Student: Two cysteines sit side by side in the middle of this site. The target is a cytochrome c oxidase copper chaperone from Agaricomycetidae, part of the family that helps supply copper to the respiratory enzyme, and the binder is an antibody Fv.
Target: MFGKISSWWAGSPPVETKPYNPADPTQNPLNPKGLKPCCACPETKSARDDCFLREGAEADEKCKELIKKHVACMNALGFKI
Starting binder: VH: QVQLVQSGGGVVQPGRSLKLSCLASGYISKGSSLNWVKQRPGRGLEWIGRIDGYNGEIHYNQDFKDRFTISRDKSKNTLYLQMNSLRPEDTAVYYCARDLIFKFVDWGQGTLVTVSS VL: DIQMTQSPSTLSASVGDRVTITCKASENIDGEFSWYQQKPGKAPKLLIYGTSRLYTGVPSRFSGSGSGTDFTLTISSLQPDDFATYYCGQEDDEPATFGQGTKVEVK

Predicted structure:
């Protein structure tokens, strides 16, 4: 969540900041198709998800390379994860 | 395996408050969030909100945001749901649940809250 | 919010039957669609994630399929342990939402 709506009593309208939306292709040219963060990079996502759900408590270590691959794919689309 | 043990329910009058607890045990990995889910008798499941396990951000279903507050005590590994201005429609079983990368993989045993005069 | 509607609400079946439950979403679900099983007095349990992937420990008689707005849970040969209520759920968009449930009961 980026920015908050605020207002002044000084008689000027507040400057509104829209939250950045990396799924909006007009705000994020790296994601022209408007892919959702839940669901972008489906191949690396599936590999990471399967490893996480298999490895349980050891997932952070045993799935490390799969996590890196998914992060790299998501970062290439402008998602900061 | 993660275990979620709940407490804090009961019978209360309308307009009163309750605080539900959920004690988490076991390793909670990155990509996890702790969630509250409501189930009214004979009805489906309603997501109330979550606290992200990594950065602590709290997300609410807007239907609950005005009266319900989620918090966590990291030192006790305990998730809380503060419910204010309780109404009869808040009568339900409340679950805490661990979401791992958008899958609800662990659920507490549920806590019954009854709001009646 | 994505509304999830299950059919049927109640299903009567015998051990050995093939059981099919459907779930329809008001908007496309692209990746985070799951099925849950719940028995009376118990918490839900994850059965299927990612539309079709079996969660650890779930018997292979359970399967899931679908895309877009239409999803199906199938039990190929119903067992006594399978009499329960089943919920679909999505986490593509917040708030997470669930179907109203399908009760599978003894015929």
């Amino acid at each position: 969540m980026f920015g908050k709506i605020s207002s002044w009593w000084a008689g000027s309208p507040p400057v509104e900041t829209k939250p950045y939306n990396p799924a909006d292709p007009t705000q994020n040219p790296l994601n022209p198709k408007g892919l959702k963060p839940c669901c972008a990079c489906p191949e690396t996502k599936s590999a990471r998800d399967d490893c996480f759900l298999r490895e349980g408590a050891e997932a952070d270590e045993k799935c490390k390379e799969l996590i890196k691959k998914h992060v790299a794919c998501m970062n290439a689309l402008g998602f900061k994860i | 395996q993660v275990q979620l043990v709940q407490s804090g329910g009961g019978v209360v009058q309308p307009g009163r408050s309750l605080k539900l607890s959920c004690l988490a045990s076991g390793y909670i990995s990155k990509g996890s969030s702790l969630n509250w889910v409501k189930q009214r008798p004979g009805r489906g499941l309603e997501w109330i909100g979550r606290i992200d396990g990594y950065n602590g951000e709290i997300h609410y279903n807007q239907d609950f945001k005005d009266r319900f507050t989620i918090s966590r005590d990291k030192s006790k590994n305990t998730l809380y749901l503060q419910m204010n201005s309780l109404r009869p429609e808040d009568t339900a079983v409340y679950y805490c649940a661990r979401d791992l990368i958008f899958k609800f993989v662990d659920w507490g045993q549920g806590t019954l809250v009854t709001v009646s005069s | 919010d994505i509304q999830m509607t299950q059919s049927p609400s109640t299903l009567s079946a015998s051990v050995g039957d093939r059981v099919t439950i459907t779930c329809k979403a008001s908007e496309n679900i692209d990746g985070e669609f799951s099925w849950y099983q719940q028995k009376p007095g118990k918490a839900p349990k994850l059965l299927i994630y990612g539309t079709s992937r079996l969660y650890t420990g779930v018997p292979s008689r359970f399967s899931g399929s679908g895309s877009g707005t239409d999803f199906t849970l199938t039990i190929s040969s119903l067992q006594p342990d399978d009499f329960a209520t089943y919920y679909c759920g999505q986490e593509d968009d917040e708030p997470a939402t669930f179907g109203q449930g399908t009760k599978v009961e003894v015929k």
I'm numbering each chain sequentially. What surrounds that pair, C38 and C39?

Tutor: Charge, mostly. Target K36 and K45 are basic, D49, D50 and D60 are acidic, and F52 and L53 add a greasy patch. In the starting model, VL D30, D92 and D93 pair with K36, VL E32 with K45, and VL R53 with D50. VH L100, I101 and K103 cover F52, L53 and D49, while VH Y27 and K30 meet D60. Every verdict on binding here is read from a model's estimate of the interface, and the structures are computed too; nothing has been measured.

Student: Start with VH F102→V, in CDR-H3. Is this mutant worse at binding than the running best?

Tutor: Yes, it's predicted to be worse, so the starting design remains the running best. F102 only grazes target C38, and with V102 the model gives no reliable placement. Valine is smaller and lacks the aromatic ring, which may matter, but so slight a contact doesn't really explain the loss.

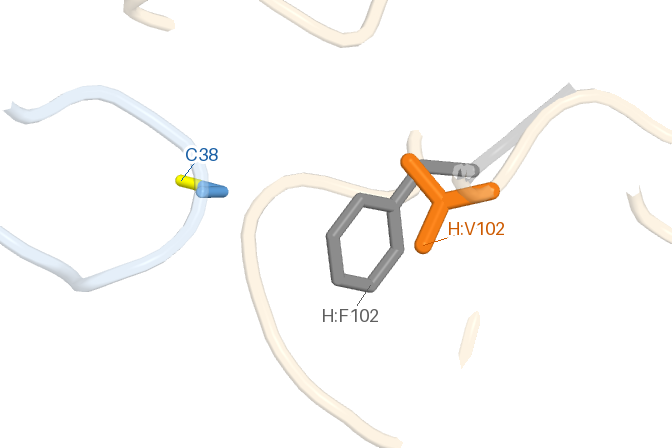
VH F102→V near target C38, with the old side chain in gray, the new one in orange and the target in blue. The close-ups each come from a single predicted structure, whose polar contacts are dashed; the discussion ignores those that don't recur across predictions.

Student: Next, VL G31→V in CDR-L1. How would you characterise its effect on binding to the target?

Tutor: Neutral: predicted binding is about unaltered, and the running best stays. G31 has only a marginal touch on target C39 and K45, whereas V31 rests against both. The binder also shifts, and VH K30 loses D60 while VL D30 loses its salt bridge with K36. Perhaps the added nonpolar contact and the lost charge pairing offset each other.

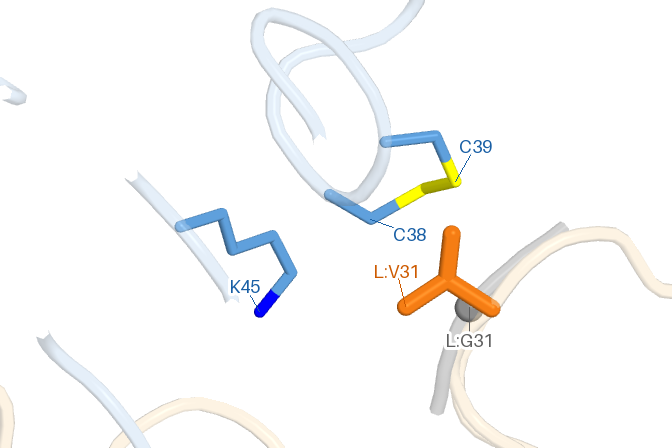
VL G31→V beside target C38, C39 and K45.

Student: Now VL R53→K, in CDR-L2. With this mutant, does the binder become less sticky toward the target?

Tutor: No, it's predicted to be about equally sticky, and the running best is unchanged. R53 packs against target D50 and forms a salt bridge with it. K53 does both and adds a hydrogen bond to S46, although VH K30 loses its contact with D60. The likely reason for the tie is that lysine keeps the positive charge.

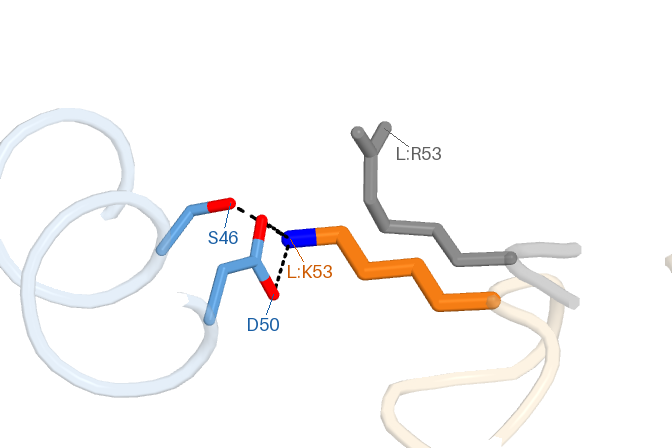
VL R53→K facing target S46 and D50.

Student: Quick sanity check on VL N28→S, in CDR-L1: gain, loss or wash?

Tutor: Loss, by prediction, so the running best stands. N28 comes only marginally near target K36, and S28 can't be placed with confidence. Serine is the shorter polar side chain, but the contacts are too thin to say why the mutant falls behind.

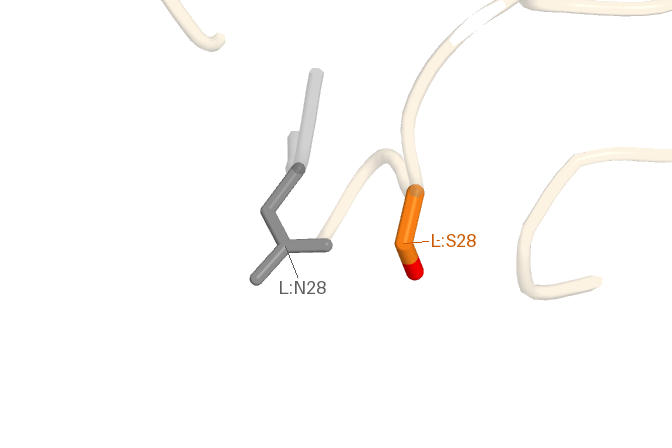
VL N28→S, with no target residue close enough to be drawn.

Student: Back to VL position 53. Statement: R53→E would impair recognition of the target. True?

Tutor: True, recognition is predicted to be severely impaired, and the running best holds. R53 has its salt bridge with target D50; for E53 the model offers no dependable arrangement. The probable cause is charge: glutamate is negative, like D50, so attraction would become repulsion. That also fits lysine's tie at this position.

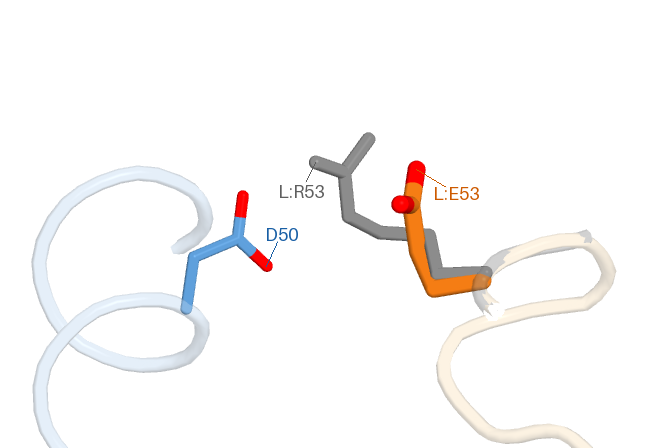
VL R53→E laid onto the earlier design's pose, facing target D50.

Student: Two together now: VL Y49→R + D92→P. Y49 is a framework residue and D92 is in CDR-L3. Is the double mutant worse at binding than the running best?

Tutor: Yes, far worse by prediction, and the running best stays. Y49 hydrogen-bonds to target D50 and packs on L53; D92 forms a salt bridge with K36 and lies against C38. Neither replacement gets a trustworthy placement. The pair removes an aromatic ring and a negative charge, and this mutant can't show which loss counts for more.

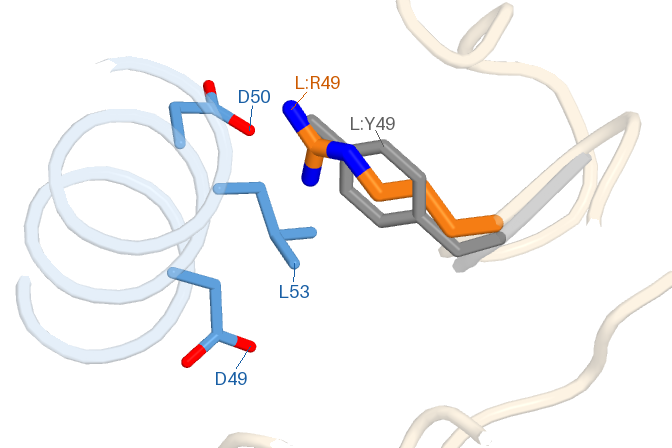
VL Y49→R laid onto the earlier design's pose, near target D49, D50 and L53.

Student: VL Y49→F by itself, then. What is its effect on binding to the target?

Tutor: Neutral: predicted binding is roughly unaltered, and the running best carries on. F49 still packs on target L53 but loses the hydrogen bond to D50. The binder shifts: VH F102 gains C38, while VH K103's salt bridge with D49 and the packing of VL R53 on D50 and Y55 on L53 drop out. Keeping the aromatic ring may be what preserves the result.

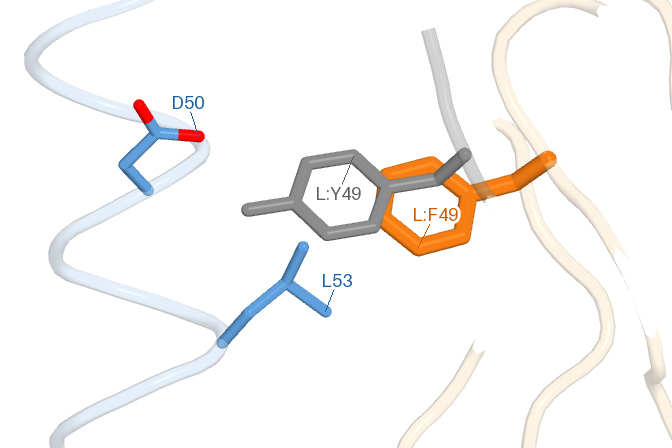
VL Y49→F beside target D50 and L53.

Student: VL E32→V, in CDR-L1. Does this mutant make the binder less sticky toward the target?

Tutor: Yes, much less sticky by prediction, so the running best is kept. E32 packs on target K45 and forms a salt bridge with it, despite having the like-charged D49 nearby. V32 has no credible placement. Valine is uncharged and can't pair with the lysine, which probably accounts for the drop.

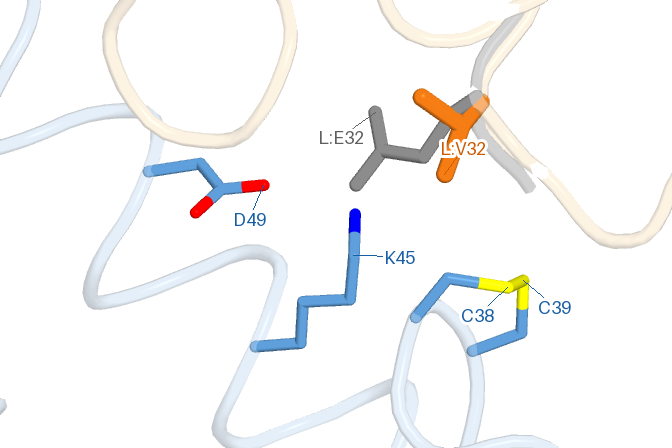
VL E32→V laid onto the earlier design's pose, near target C38, C39, K45 and D49.

Student: Another pair: VL D30→Y + E91→D, in CDR-L1 and CDR-L3. Gain, loss or wash?

Tutor: Gain, by prediction, and this double mutant becomes the running best. D30 has a salt bridge with target K36 and packs on C39; Y30 keeps only the C39 contact. E91 just brushes C38, and D91 has no lasting contact. The binder shifts, so VH I101 gains L53 and K103 packs on D49, while VH K30 loses D60 and VL D92 loses its salt bridge with K36. The new packing may help, but credit can't be divided between the two mutations.

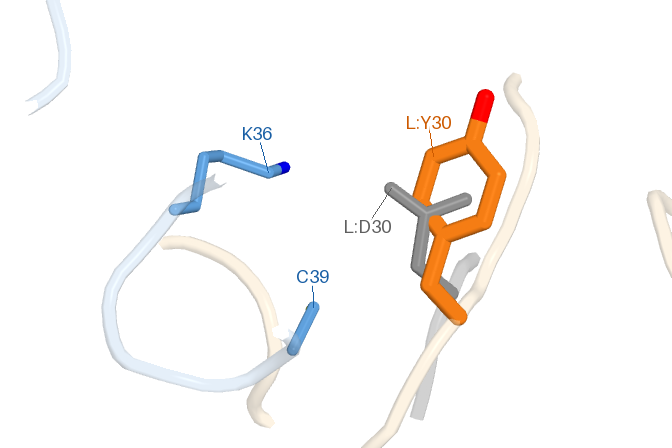
VL D30→Y near target K36 and C39.

Student: On that new background, VH L100→W in CDR-H3. Statement: it would impair recognition of the target. True?

Tutor: True, recognition is predicted to be impaired, and the Y30/D91 design remains the running best. L100 packs on target F52; W100 packs on F52, G56 and A59, and the binder shifts. More contacts come with a worse result, so the contacts don't explain it. Tryptophan's bulk may simply fit poorly.

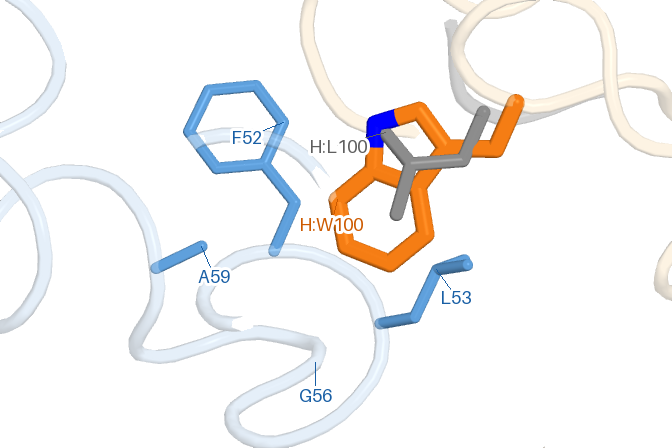
VH L100→W among target F52, L53, G56 and A59.

Student: VH E57→V + VL Y49→H, the first in CDR-H2. Is this double mutant worse at binding than the running best?

Tutor: Yes, worse by prediction; the running best is retained. VH position 57 has no lasting target contact before or after. VL Y49 hydrogen-bonds to target D50 and packs on D50 and L53, but H49 keeps only L53. With the shift, VH Y27 packs on D60 and I101 loses L53. The lost D50 contacts may contribute, though the two mutations aren't separated.

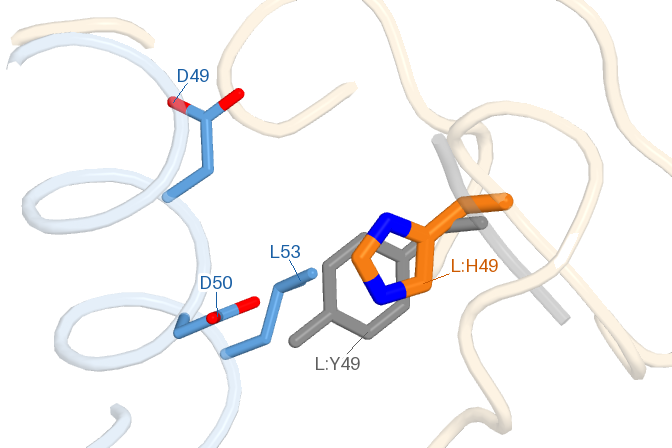
VL Y49→H near target D49, D50 and L53.

Student: VL D92→S, alone this time. How does it affect binding to the target?

Tutor: Unfavourable: predicted binding suffers badly, and the running best stays. D92 now packs on target C38 without the K36 salt bridge, and S92 has no convincing placement. Serine is smaller and uncharged; losing the negative charge in a region with a lysine is a plausible reason, but not one the current contacts prove.

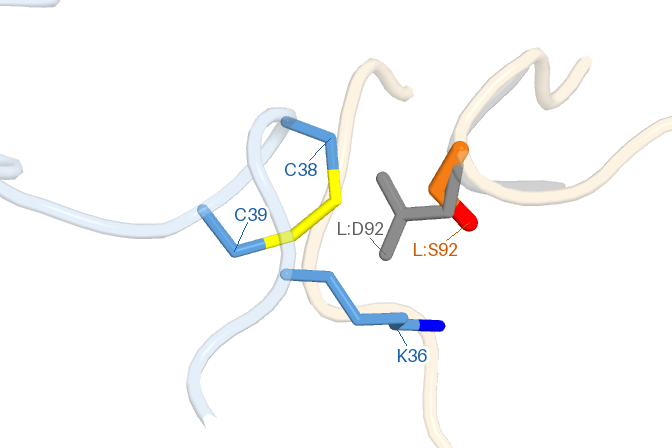
VL D92→S laid onto the earlier design's pose, near target K36, C38 and C39.

Student: VH I101→V, in CDR-H3. Does the binder become less sticky toward the target?

Tutor: No, it's predicted to become stickier, and this mutant is the new running best. I101 packs on target D49, F52 and L53; V101 keeps D49 and F52. As the binder shifts, neighbouring VH L100 picks up L53. Valine is slightly smaller, so the change may let L100 settle better against the greasy patch.

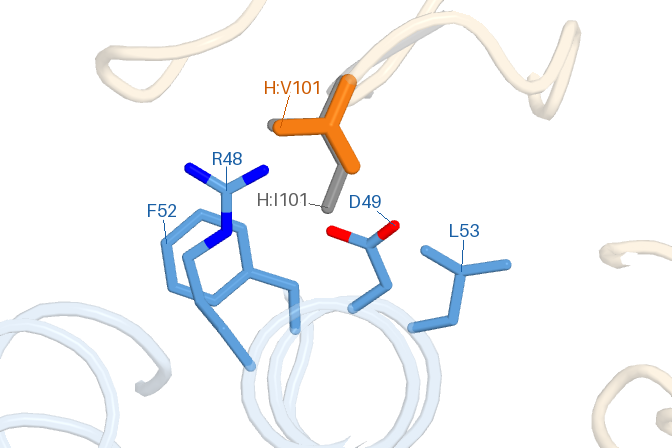
VH I101→V near target R48, D49, F52 and L53.

Student: VL D92→Y: gain, loss or wash?

Tutor: Loss, and a large one by prediction, so the V101 design stays as the running best. D92 packs on target C38, while Y92 can't be placed reliably. Tyrosine is big where serine was small, yet both fail; what they share is the missing negative charge, which is the likelier reason.

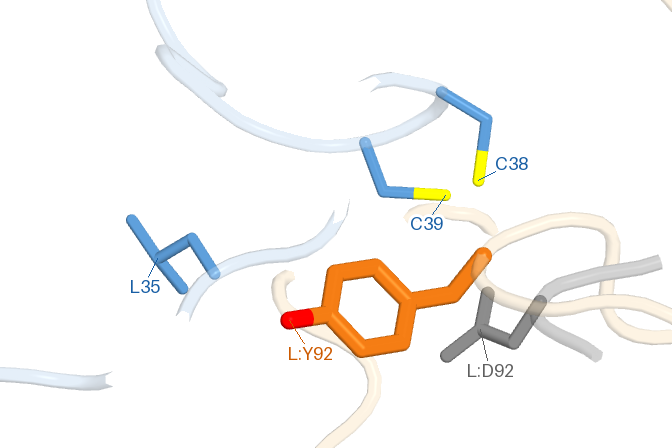
VL D92→Y near target L35, C38 and C39.

Student: VH position 101 again, V101→Y. Statement: it would impair recognition of the target. True?

Tutor: Not true; recognition is predicted to improve, and this mutant becomes the running best. V101 packs on target D49 and F52; Y101 keeps both and adds R48. Elsewhere, VH S29 and K30 now pack on F52, and K30 also regains D60. Tyrosine's larger aromatic side chain probably offers F52 and its neighbours more surface.

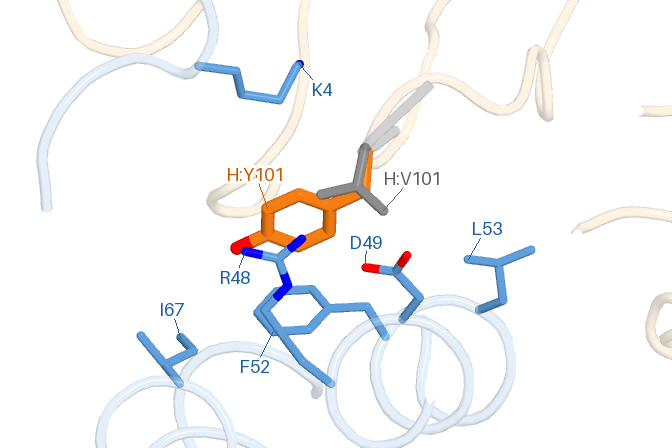
VH V101→Y among target K4, R48, D49, F52, L53 and I67.

Student: So which design ends up on top?

Tutor: That last one, predicted to be far better than the starting design. It carries VL D30→Y and E91→D plus VH I101→Y.
Final binder: VH: QVQLVQSGGGVVQPGRSLKLSCLASGYISKGSSLNWVKQRPGRGLEWIGRIDGYNGEIHYNQDFKDRFTISRDKSKNTLYLQMNSLRPEDTAVYYCARDLYFKFVDWGQGTLVTVSS VL: DIQMTQSPSTLSASVGDRVTITCKASENIYGEFSWYQQKPGKAPKLLIYGTSRLYTGVPSRFSGSGSGTDFTLTISSLQPDDFATYYCGQDDDEPATFGQGTKVEVK

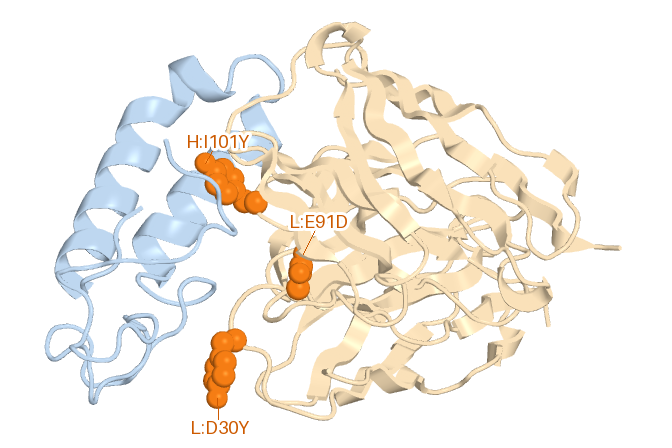
The whole final complex, target in pale blue and binder in pale orange, with the side chains that differ from the start as orange spheres.

Student: What does this target want from a binder, then?

Tutor: The predictions favor matching its charges first. VL position 53 should be positive to face D50: lysine holds level with arginine, and glutamate fails. VL E32 should stay acidic for K45. VL D92 is best left alone, since serine and tyrosine both fail badly, though its salt bridge with K36 isn't essential in the model.

Next comes the greasy patch at F52 and L53. VH 101 favors tyrosine, with valine also ahead of isoleucine, so size alone doesn't set the order. VH L100 is better than tryptophan there, a warning against counting contacts. VL 49 seems to want an aromatic ring: phenylalanine ties with tyrosine, while arginine and histidine lost only in company with other mutations.

VH F102 and VL N28 are also worth keeping, for reasons the contacts leave unclear, and VL G31 tolerates valine. Tyrosine at VL 30 looks acceptable beside C39, but it was only tried together with E91→D, so its own share of that gain remains open.